A binder for this site on the acyl carrier protein of Lactobacillaceae faced a mixed surface, with a few hydrophobic side chains set among many aspartates and glutamates. It had to cover the nonpolar patch without stranding those carboxylates away from water or a polar partner. All structures and outcomes here were computed, and none was tested by experiment.

Target sequence: MTKQEIFDKISKIIEDRFEVSKDKITNDLNFRTDLDADSIDFVEFIMELEDTFGAEISDDDAEKLTTIGQVVDYIYDHQEKTD

Starting binder, a 94-residue minibinder: SREERIRVRRYYGLAPVREFARVLEEVEREQVSDSPEAFIRLFLELIREKAGDEPISIYVRLYRFLRENAGKSAEELASDLRRFLAELKEELRQ

Computed backbone of the complex, before any changes:
């Protein structure tokens, strides 16, 4: 998947899960400061990312991810090949 | 310093793990149904009441454990969860 395709999928998840309009969803959106979300909300978001992209996000890496752009880059760099 | 941040992260990780263990004891004492789904739902509901700005990594480990073990009976899940929490507590004390 391209970074734009990954971004579009993540944007849909955020819009649905956190009720944020798409025009406010940018790469710089910070999960800790810009969303009304606690640690459980974020963990559930991480689990949904894993299900959506077929990825495994380590617990240490989950601690480091704070913006949408970082999540997009992470998934882009760690996507599994279909072959 | 990096070492200081690691020690702080490990310390805050012990608090939620201890709470998970207390909640597990409460759920077992309540004699909830044999349904693993009902067990997991009640356990997480009680954990969420304590949710705050704690380390995300501990919750990731807990949720992954529950997802991977969701096919077990409630009794097996409770036993394995107790073992998992004890092992995690020991890891964090190092």
């Amino acid at each position: 998947m391209t970074k734009q395709e990954i971004f579009d999928k993540i944007s849909k998840i955020i819009e649905d899960r956190f009720e944020v309009s798409k025009d406010k969803i940018t790469n710089d959106l910070n999960f800790r400061t810009d969303l009304d979300a606690d640690s459980i909300d974020f963990v559930e978001f991480i689990m949904e990312l894993e299900d959506t992209f077929g990825a495994e996000i380590s617990d240490d890496d989950a601690e480091k991810l704070t913006t949408i752009g970082q999540v997009v880059d992470y998934i882009y760099d760690h996507q599994e090949k279909t072959d | 310093s990096r070492e200081e941040r690691i020690r702080v992260r490990r310390y805050y990780g012990l608090a939620p793990v201890r709470e998970f263990a207390r909640v597990l004891e409460e759920v077992e004492r309540e004699q909830v149904s044999d349904s693993p789904e009902a067990f997991i739902r009640l356990f997480l509901e009680l954990i969420r009441e304590k949710a705050g700005d704690e380390p995300i990594s501990i919750y990731v480990r807990l949720y992954r454990f529950l997802r991977e073990n969701a096919g077990k009976s409630a009794e097996e899940l409770a036993s394995d969860l107790r073992r998992f929490l004890a092992e995690l507590k020991e890891e964090l004390r190092q």

In the starting model, the binder's third helix laid I56, Y59, V60 and Y63 across a patch formed by target I40, F42, V43 and M47. Binder R9, R48, R61, R64 and R67 paired with the surrounding acids. The starting design served as the first lead, and each round of mutation was made on, and compared with, the current lead.

In round 1, R64->N shifted predicted binding unfavorably. The arginine, on the binder's third helix, had formed a salt bridge with target E50 and a hydrogen bond to the backbone of target I57. Asparagine, short and neutral, probably could not make both, and the variant had no reliable placement on the target.

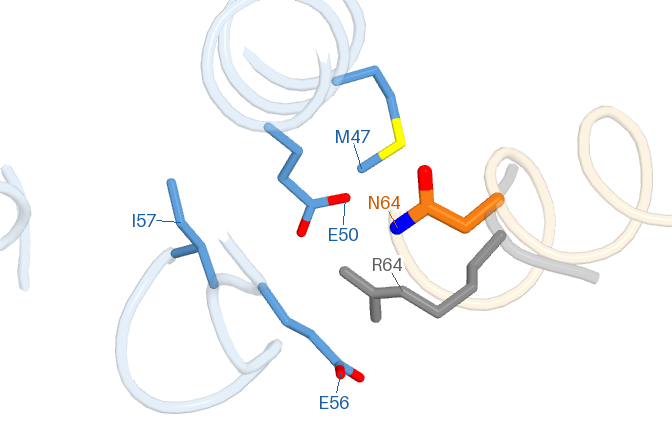
R64->N on the earlier pose near target E50 and I57, with the old side chain in gray, the new one in orange and target residues in blue. In every panel, a dashed line is a polar contact in that particular model; the text counts only contacts that most of the models share.

In round 2, the modelled interface of P55->L was likely worse than that of the current lead. This proline, in the loop before the binder's third helix, had only grazed target E63, so contacts did little to explain why the leucine variant docked uncertainly. The ring may have held the loop in a useful shape.

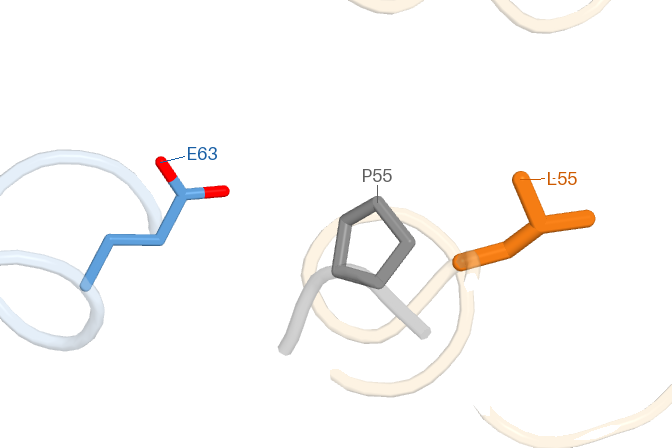
P55->L beside target E63.

In round 3, R64->A appeared detrimental to predicted binding. A methyl group could replace neither the bridge to target E50 nor the hydrogen bond to target I57, and no dependable complex emerged. Because alanine suits helices well, the lost interactions seemed a likelier cause than a weakened fold.

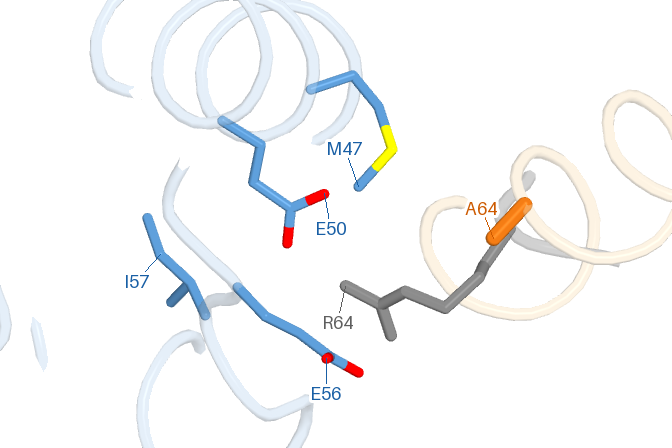
R64->A on the earlier pose, with target M47, E50, E56 and I57.

In round 4, R48->Q/E54->L/R64->M was predicted to bind worse than the current lead. R48, on the binder's second helix, had bridged target D38, D41 and E44 while lying against target I40, and loop residue E54 had brushed target S39. The variant gave up two positive charges facing acids, including the partner of target E50, and its position was unresolved. No single mutation could be blamed.

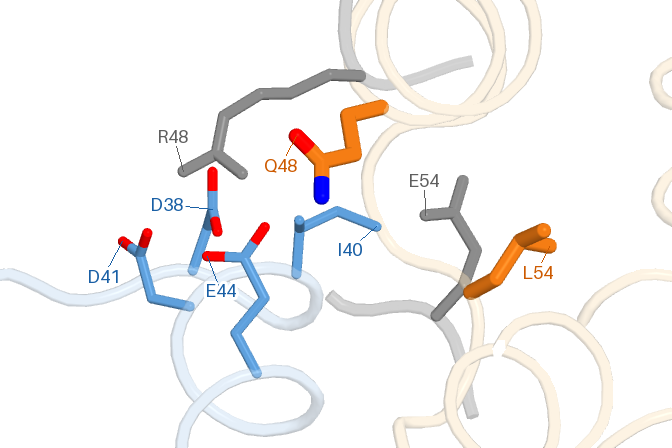
R48->Q and E54->L on the earlier pose, with target D38, I40, D41 and E44.

In round 5, R18->E/Q31->I/K89->A shifted predicted binding favorably and became the current lead. The sites lay in the binder's first helix, a loop and the fourth helix, and none held a steady target contact before or after. Binder R61 even lost its salt bridge with target D59, so the contacts did not explain the gain. An effect on the binder's own fold was possible, but the three mutations were not separated.

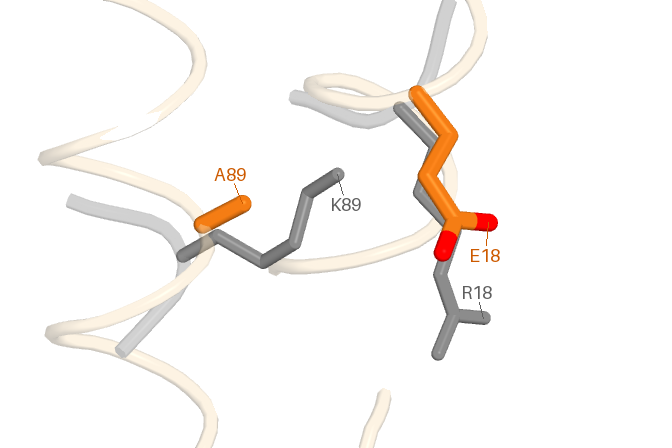
R18->E and K89->A, with no target residue close enough to be drawn.

In round 6, the computed interface of R61->H was likely far worse than that of the current lead. On the binder's third helix, R61 had still rested against target D59, even without the salt bridge. Histidine is shorter and mostly uncharged, and the model could no longer place the binder with confidence. A long, positive side chain apparently suited this acidic edge.

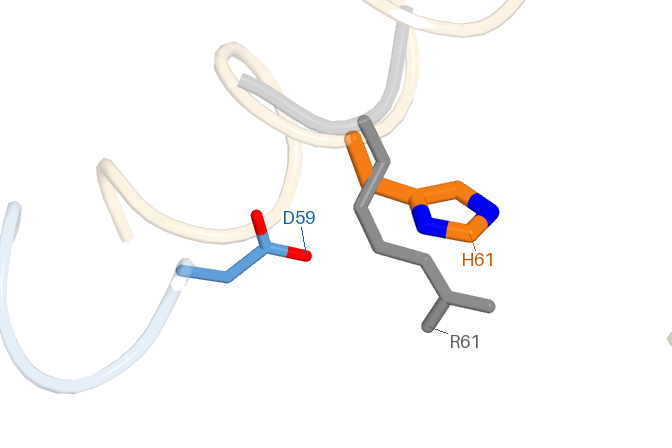
R61->H beside target D59.

In round 7, R48->N appeared to harm predicted binding, and the binding mode became uncertain. Asparagine lacked both the charge that had engaged target D38, D41 and E44 and the aliphatic stretch that had covered target I40. Either loss could have mattered.

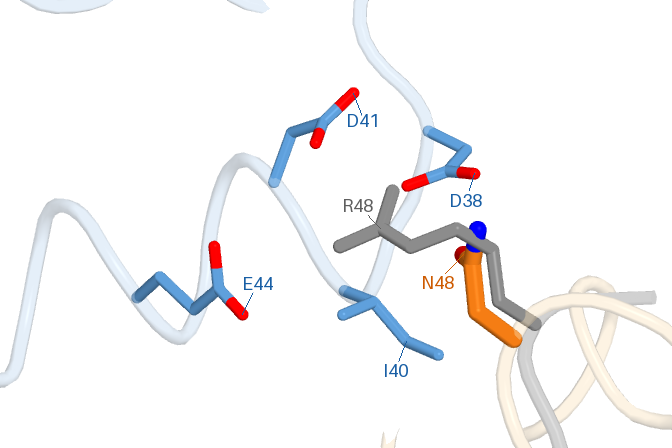
R48->N with target D38, I40, D41 and E44.

In round 8, R67->Y probably bound worse than the current lead, according to the model. This arginine, farther along the binder's third helix, had formed salt bridges with target E50 and D51. Tyrosine can donate a hydrogen bond but cannot balance adjacent negative charges, which plausibly explained why no clear docking was found.

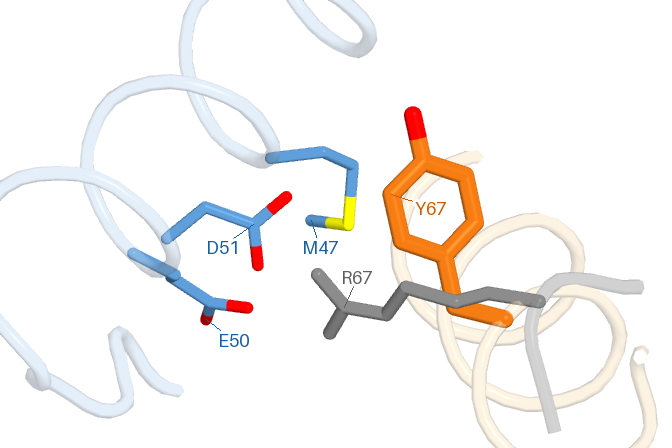
R67->Y with target M47, E50 and D51.

In round 9, D53->N/P55->D/R61->V shifted predicted binding very unfavorably and left no trustworthy pose. Binder loop residues D53 and P55 had made only glancing contact with target S39 and E63, respectively, while R61 had lain against target D59. Replacing P55 or R61 alone had already been costly, and the new aspartate may also have repelled target E63. The share of each mutation remained unknown.

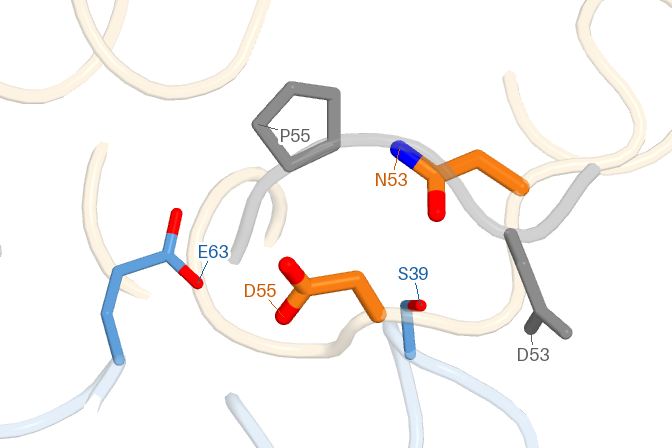
D53->N and P55->D on the earlier pose, with target S39 and E63.

In round 10, the modelled interface of R48->L was likely about equal to that of the current lead, which was retained. Leucine gave up the bridges to target D38, D41 and E44 but stayed against target I40. Binder D53 gained packing and hydrogen bonds with target S39. Meanwhile, binder E54 and S57 lost hydrogen bonds to target S39 and E63, respectively, and binder Y59 left target V43. Set beside asparagine, leucine suggested that the charge was dispensable if aliphatic cover of I40 remained.

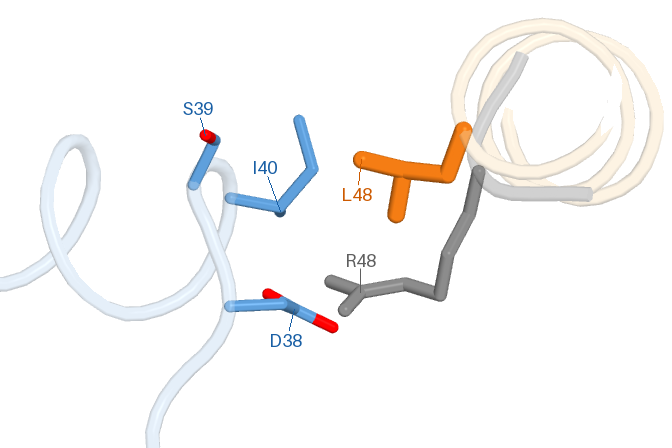
R48->L with target D38, S39 and I40, the old binder laid onto the new pose.

In round 11, V60->H appeared inconsequential for predicted binding and was not kept. The valine, on the binder's third helix, had packed against target V43 and D59. Histidine touched target V43 and I46 and hydrogen-bonded to target E50 and D59. Binder R64 also gained a bridge to target D59, and binder R67 settled against target M47. The cost of burying a polar ring may have cancelled these additions.

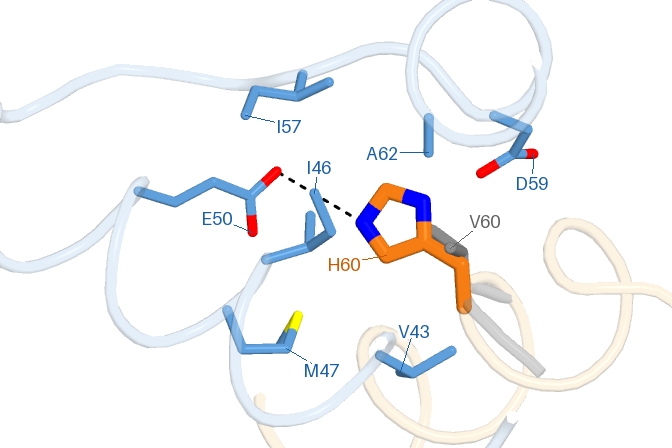
V60->H with target V43, I46, E50, D59 and their neighbors.

In round 12, I56->Y was expected to bind worse than the current lead. At the start of the binder's third helix, the isoleucine had nestled among target S39, F42, A62 and E63, with a backbone hydrogen bond to E63. Tyrosine was probably too long for this niche, although without a credible pose a clash could only be inferred.

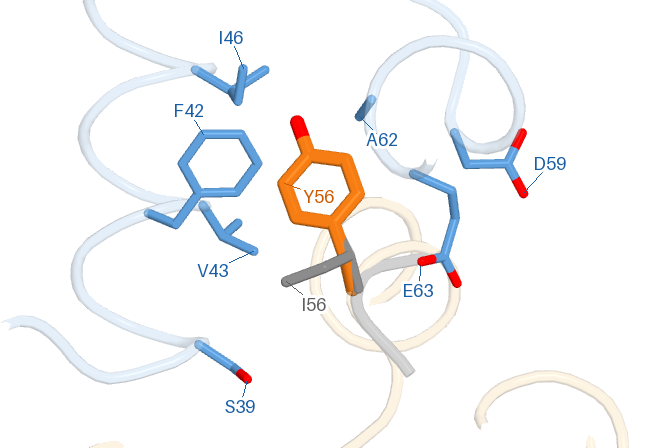
I56->Y on the earlier pose, with target S39, F42, A62, E63 and nearby residues.

In round 13, R48->Y shifted predicted binding unfavorably, and the complex was poorly defined. Tyrosine removed the bridges to target D38, D41 and E44, but so had the tolerated leucine. Shape was therefore the likelier difference, since a broad, rigid ring might not fit against target I40 as an aliphatic chain did.

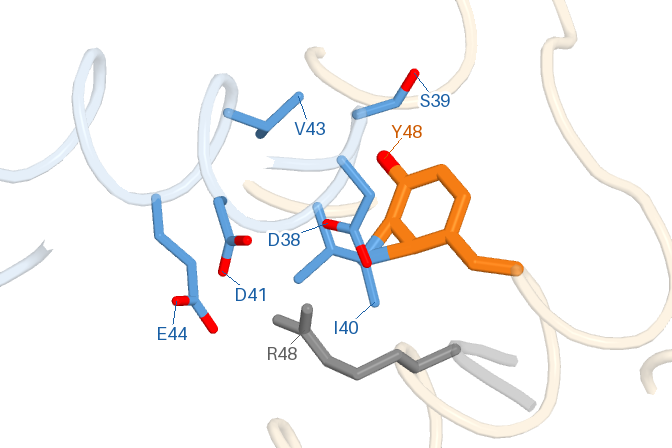
R48->Y with target I40 and the acidic D38, D41 and E44.

In round 14, the predicted interface of S57->P/Y59->P/Y63->N was likely far worse than that of the current lead. All three sites lay on the binder's third helix. S57 had touched target D59 and hydrogen-bonded to target E63, Y59 had covered target S39, I40 and V43, and Y63 had covered target V43, E44 and M47. Prolines lack the backbone NH and can distort a helix, and two aromatic surfaces were removed as well. Any of these changes could have caused the failure to dock convincingly.

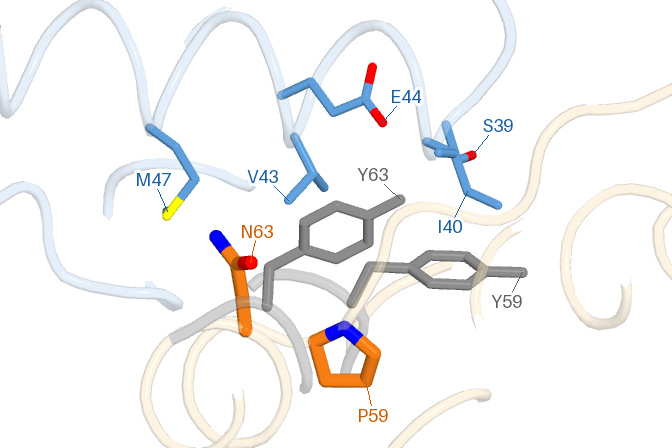
Y63->N and Y59->P on the earlier pose, with target S39, I40, V43, E44 and M47.

In round 15, Y63->D appeared severely detrimental to predicted binding, with no settled orientation on the target. Besides covering target V43 and M47, the tyrosine had packed against target E44 and hydrogen-bonded to it. Aspartate would have put a negative charge over nonpolar side chains and beside a glutamate, probably incurring both desolvation and repulsion.

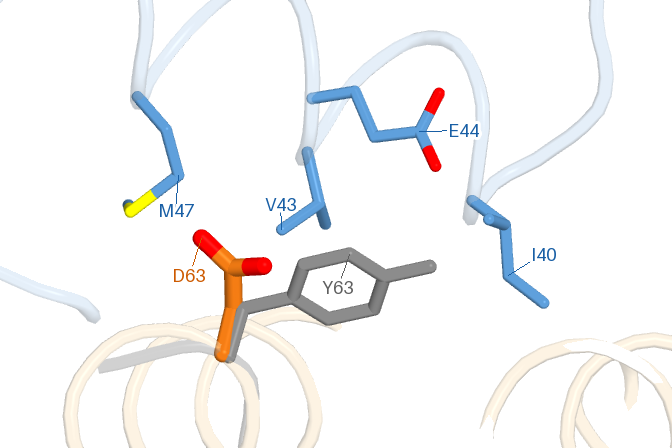
Y63->D on the earlier pose, with target I40, V43, E44 and M47.

In round 16, Y63->L was predicted to bind better than the current lead and replaced it. Leucine packed against target I40 and V43, giving up the tyrosine's contacts with target E44 and M47. Binder I47, I56 and R67 gained packing on target I40, R32 and M47, respectively. Binder R48 lost its bridge to target E44, binder E54 its hydrogen bond to target S39, and binder Y59 its contact with target V43. Together with the aspartate result, this suggested that a compact nonpolar fit mattered more here than hydrogen bonding.

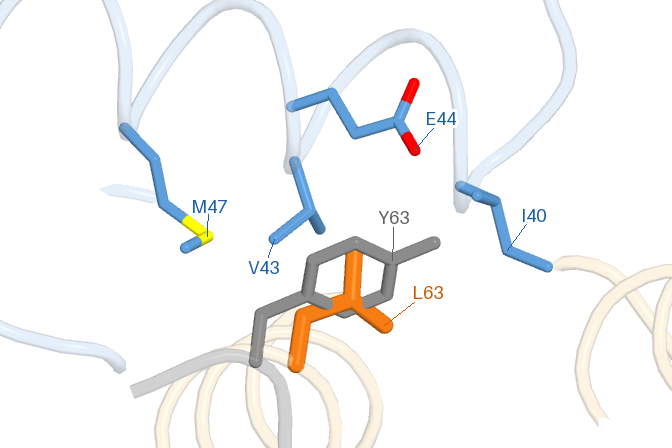
Y63->L with target I40, V43, E44 and M47.

In round 17, P16->L shifted predicted binding favorably and was carried forward. Neither residue at this site in the binder's first helix made steady target contact, and the only interface change was that binder I56 left target R32. Removing a proline may have steadied the helix, but the contacts themselves offered no explanation.

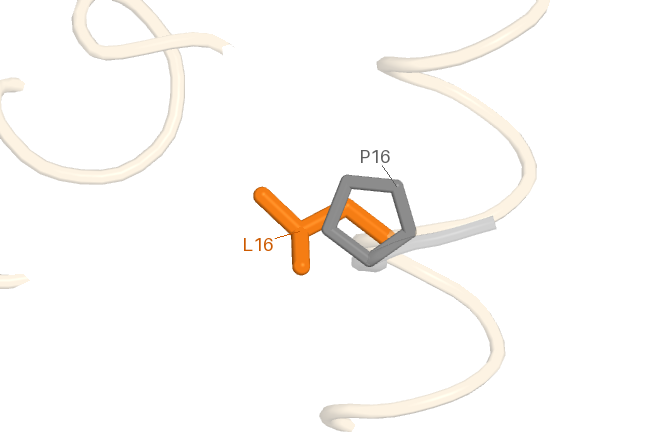
P16->L, with no target residue close enough to be drawn.

In round 18, the computed interface of V60->W was likely far worse than that of the current lead. Tryptophan kept the valine's contacts with target V43 and D59 and added target I46 and A62. However, binder I56 moved onto target V43, losing target A62 and its backbone hydrogen bond to target E63. Binder S57 left target D59, and binder D53 came close to the like-charged target D38. The indole, larger than the tolerated histidine, apparently pushed the start of the helix out of place.

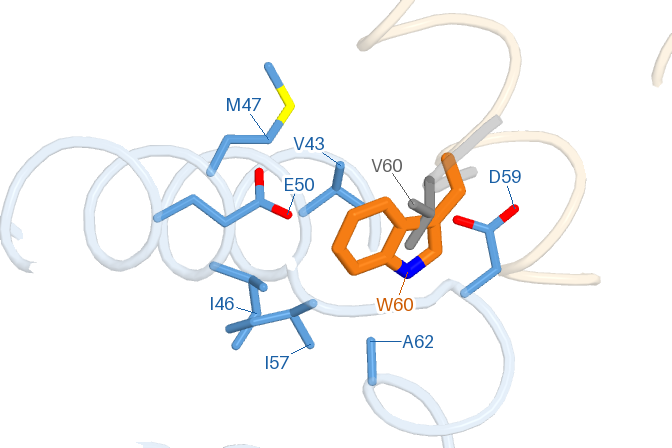
V60->W with target V43, I46, D59, A62 and their neighbors.

The best design overall was the lead from round 17, carrying P16->L/R18->E/Q31->I/Y63->L/K89->A. It was predicted to bind far better than the starting design, with a confidently modelled interface. In that model, binder L63 lay against target V43 and M47, binder R61 again bridged target D59, and binder D53 hydrogen-bonded to target S39.

Final sequence: SREERIRVRRYYGLALVEEFARVLEEVEREIVSDSPEAFIRLFLELIREKAGDEPISIYVRLLRFLRENAGKSAEELASDLRRFLAELAEELRQ

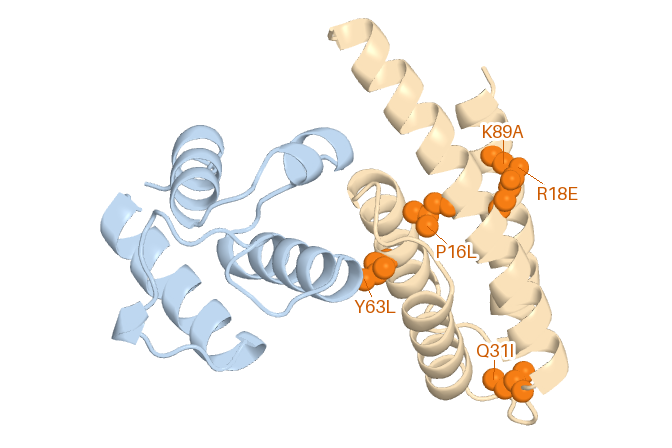
The final complex, with the target in pale blue, the binder in pale orange and the side chains that differ from the start as orange spheres.

Overall, the predictions favored a compact hydrophobic center with a positive rim. The center called for isoleucine at binder position 56 against target F42 and A62, a modest side chain at 60 (valine, or histidine about equally) and leucine at 63 over target V43. Binder Y59 and L44 added cover on target I40 but were never varied alone. On the rim, the predictions favored arginine at binder positions 61, 64 and 67, facing target D59, E50 and D51, while the bridge from binder R9 to target D60 went untested. Binder position 48 accepted arginine or leucine, both able to lie against target I40. Keeping proline in the binder's loop at 55 and replacing it in the helix at 16 were also favored.

The changes to avoid, by these predictions, were tyrosine at binder position 48, 56 or 67, asparagine at 48, tryptophan at 60, aspartate at 63, and short neutral replacements for the arginines at 61 and 64.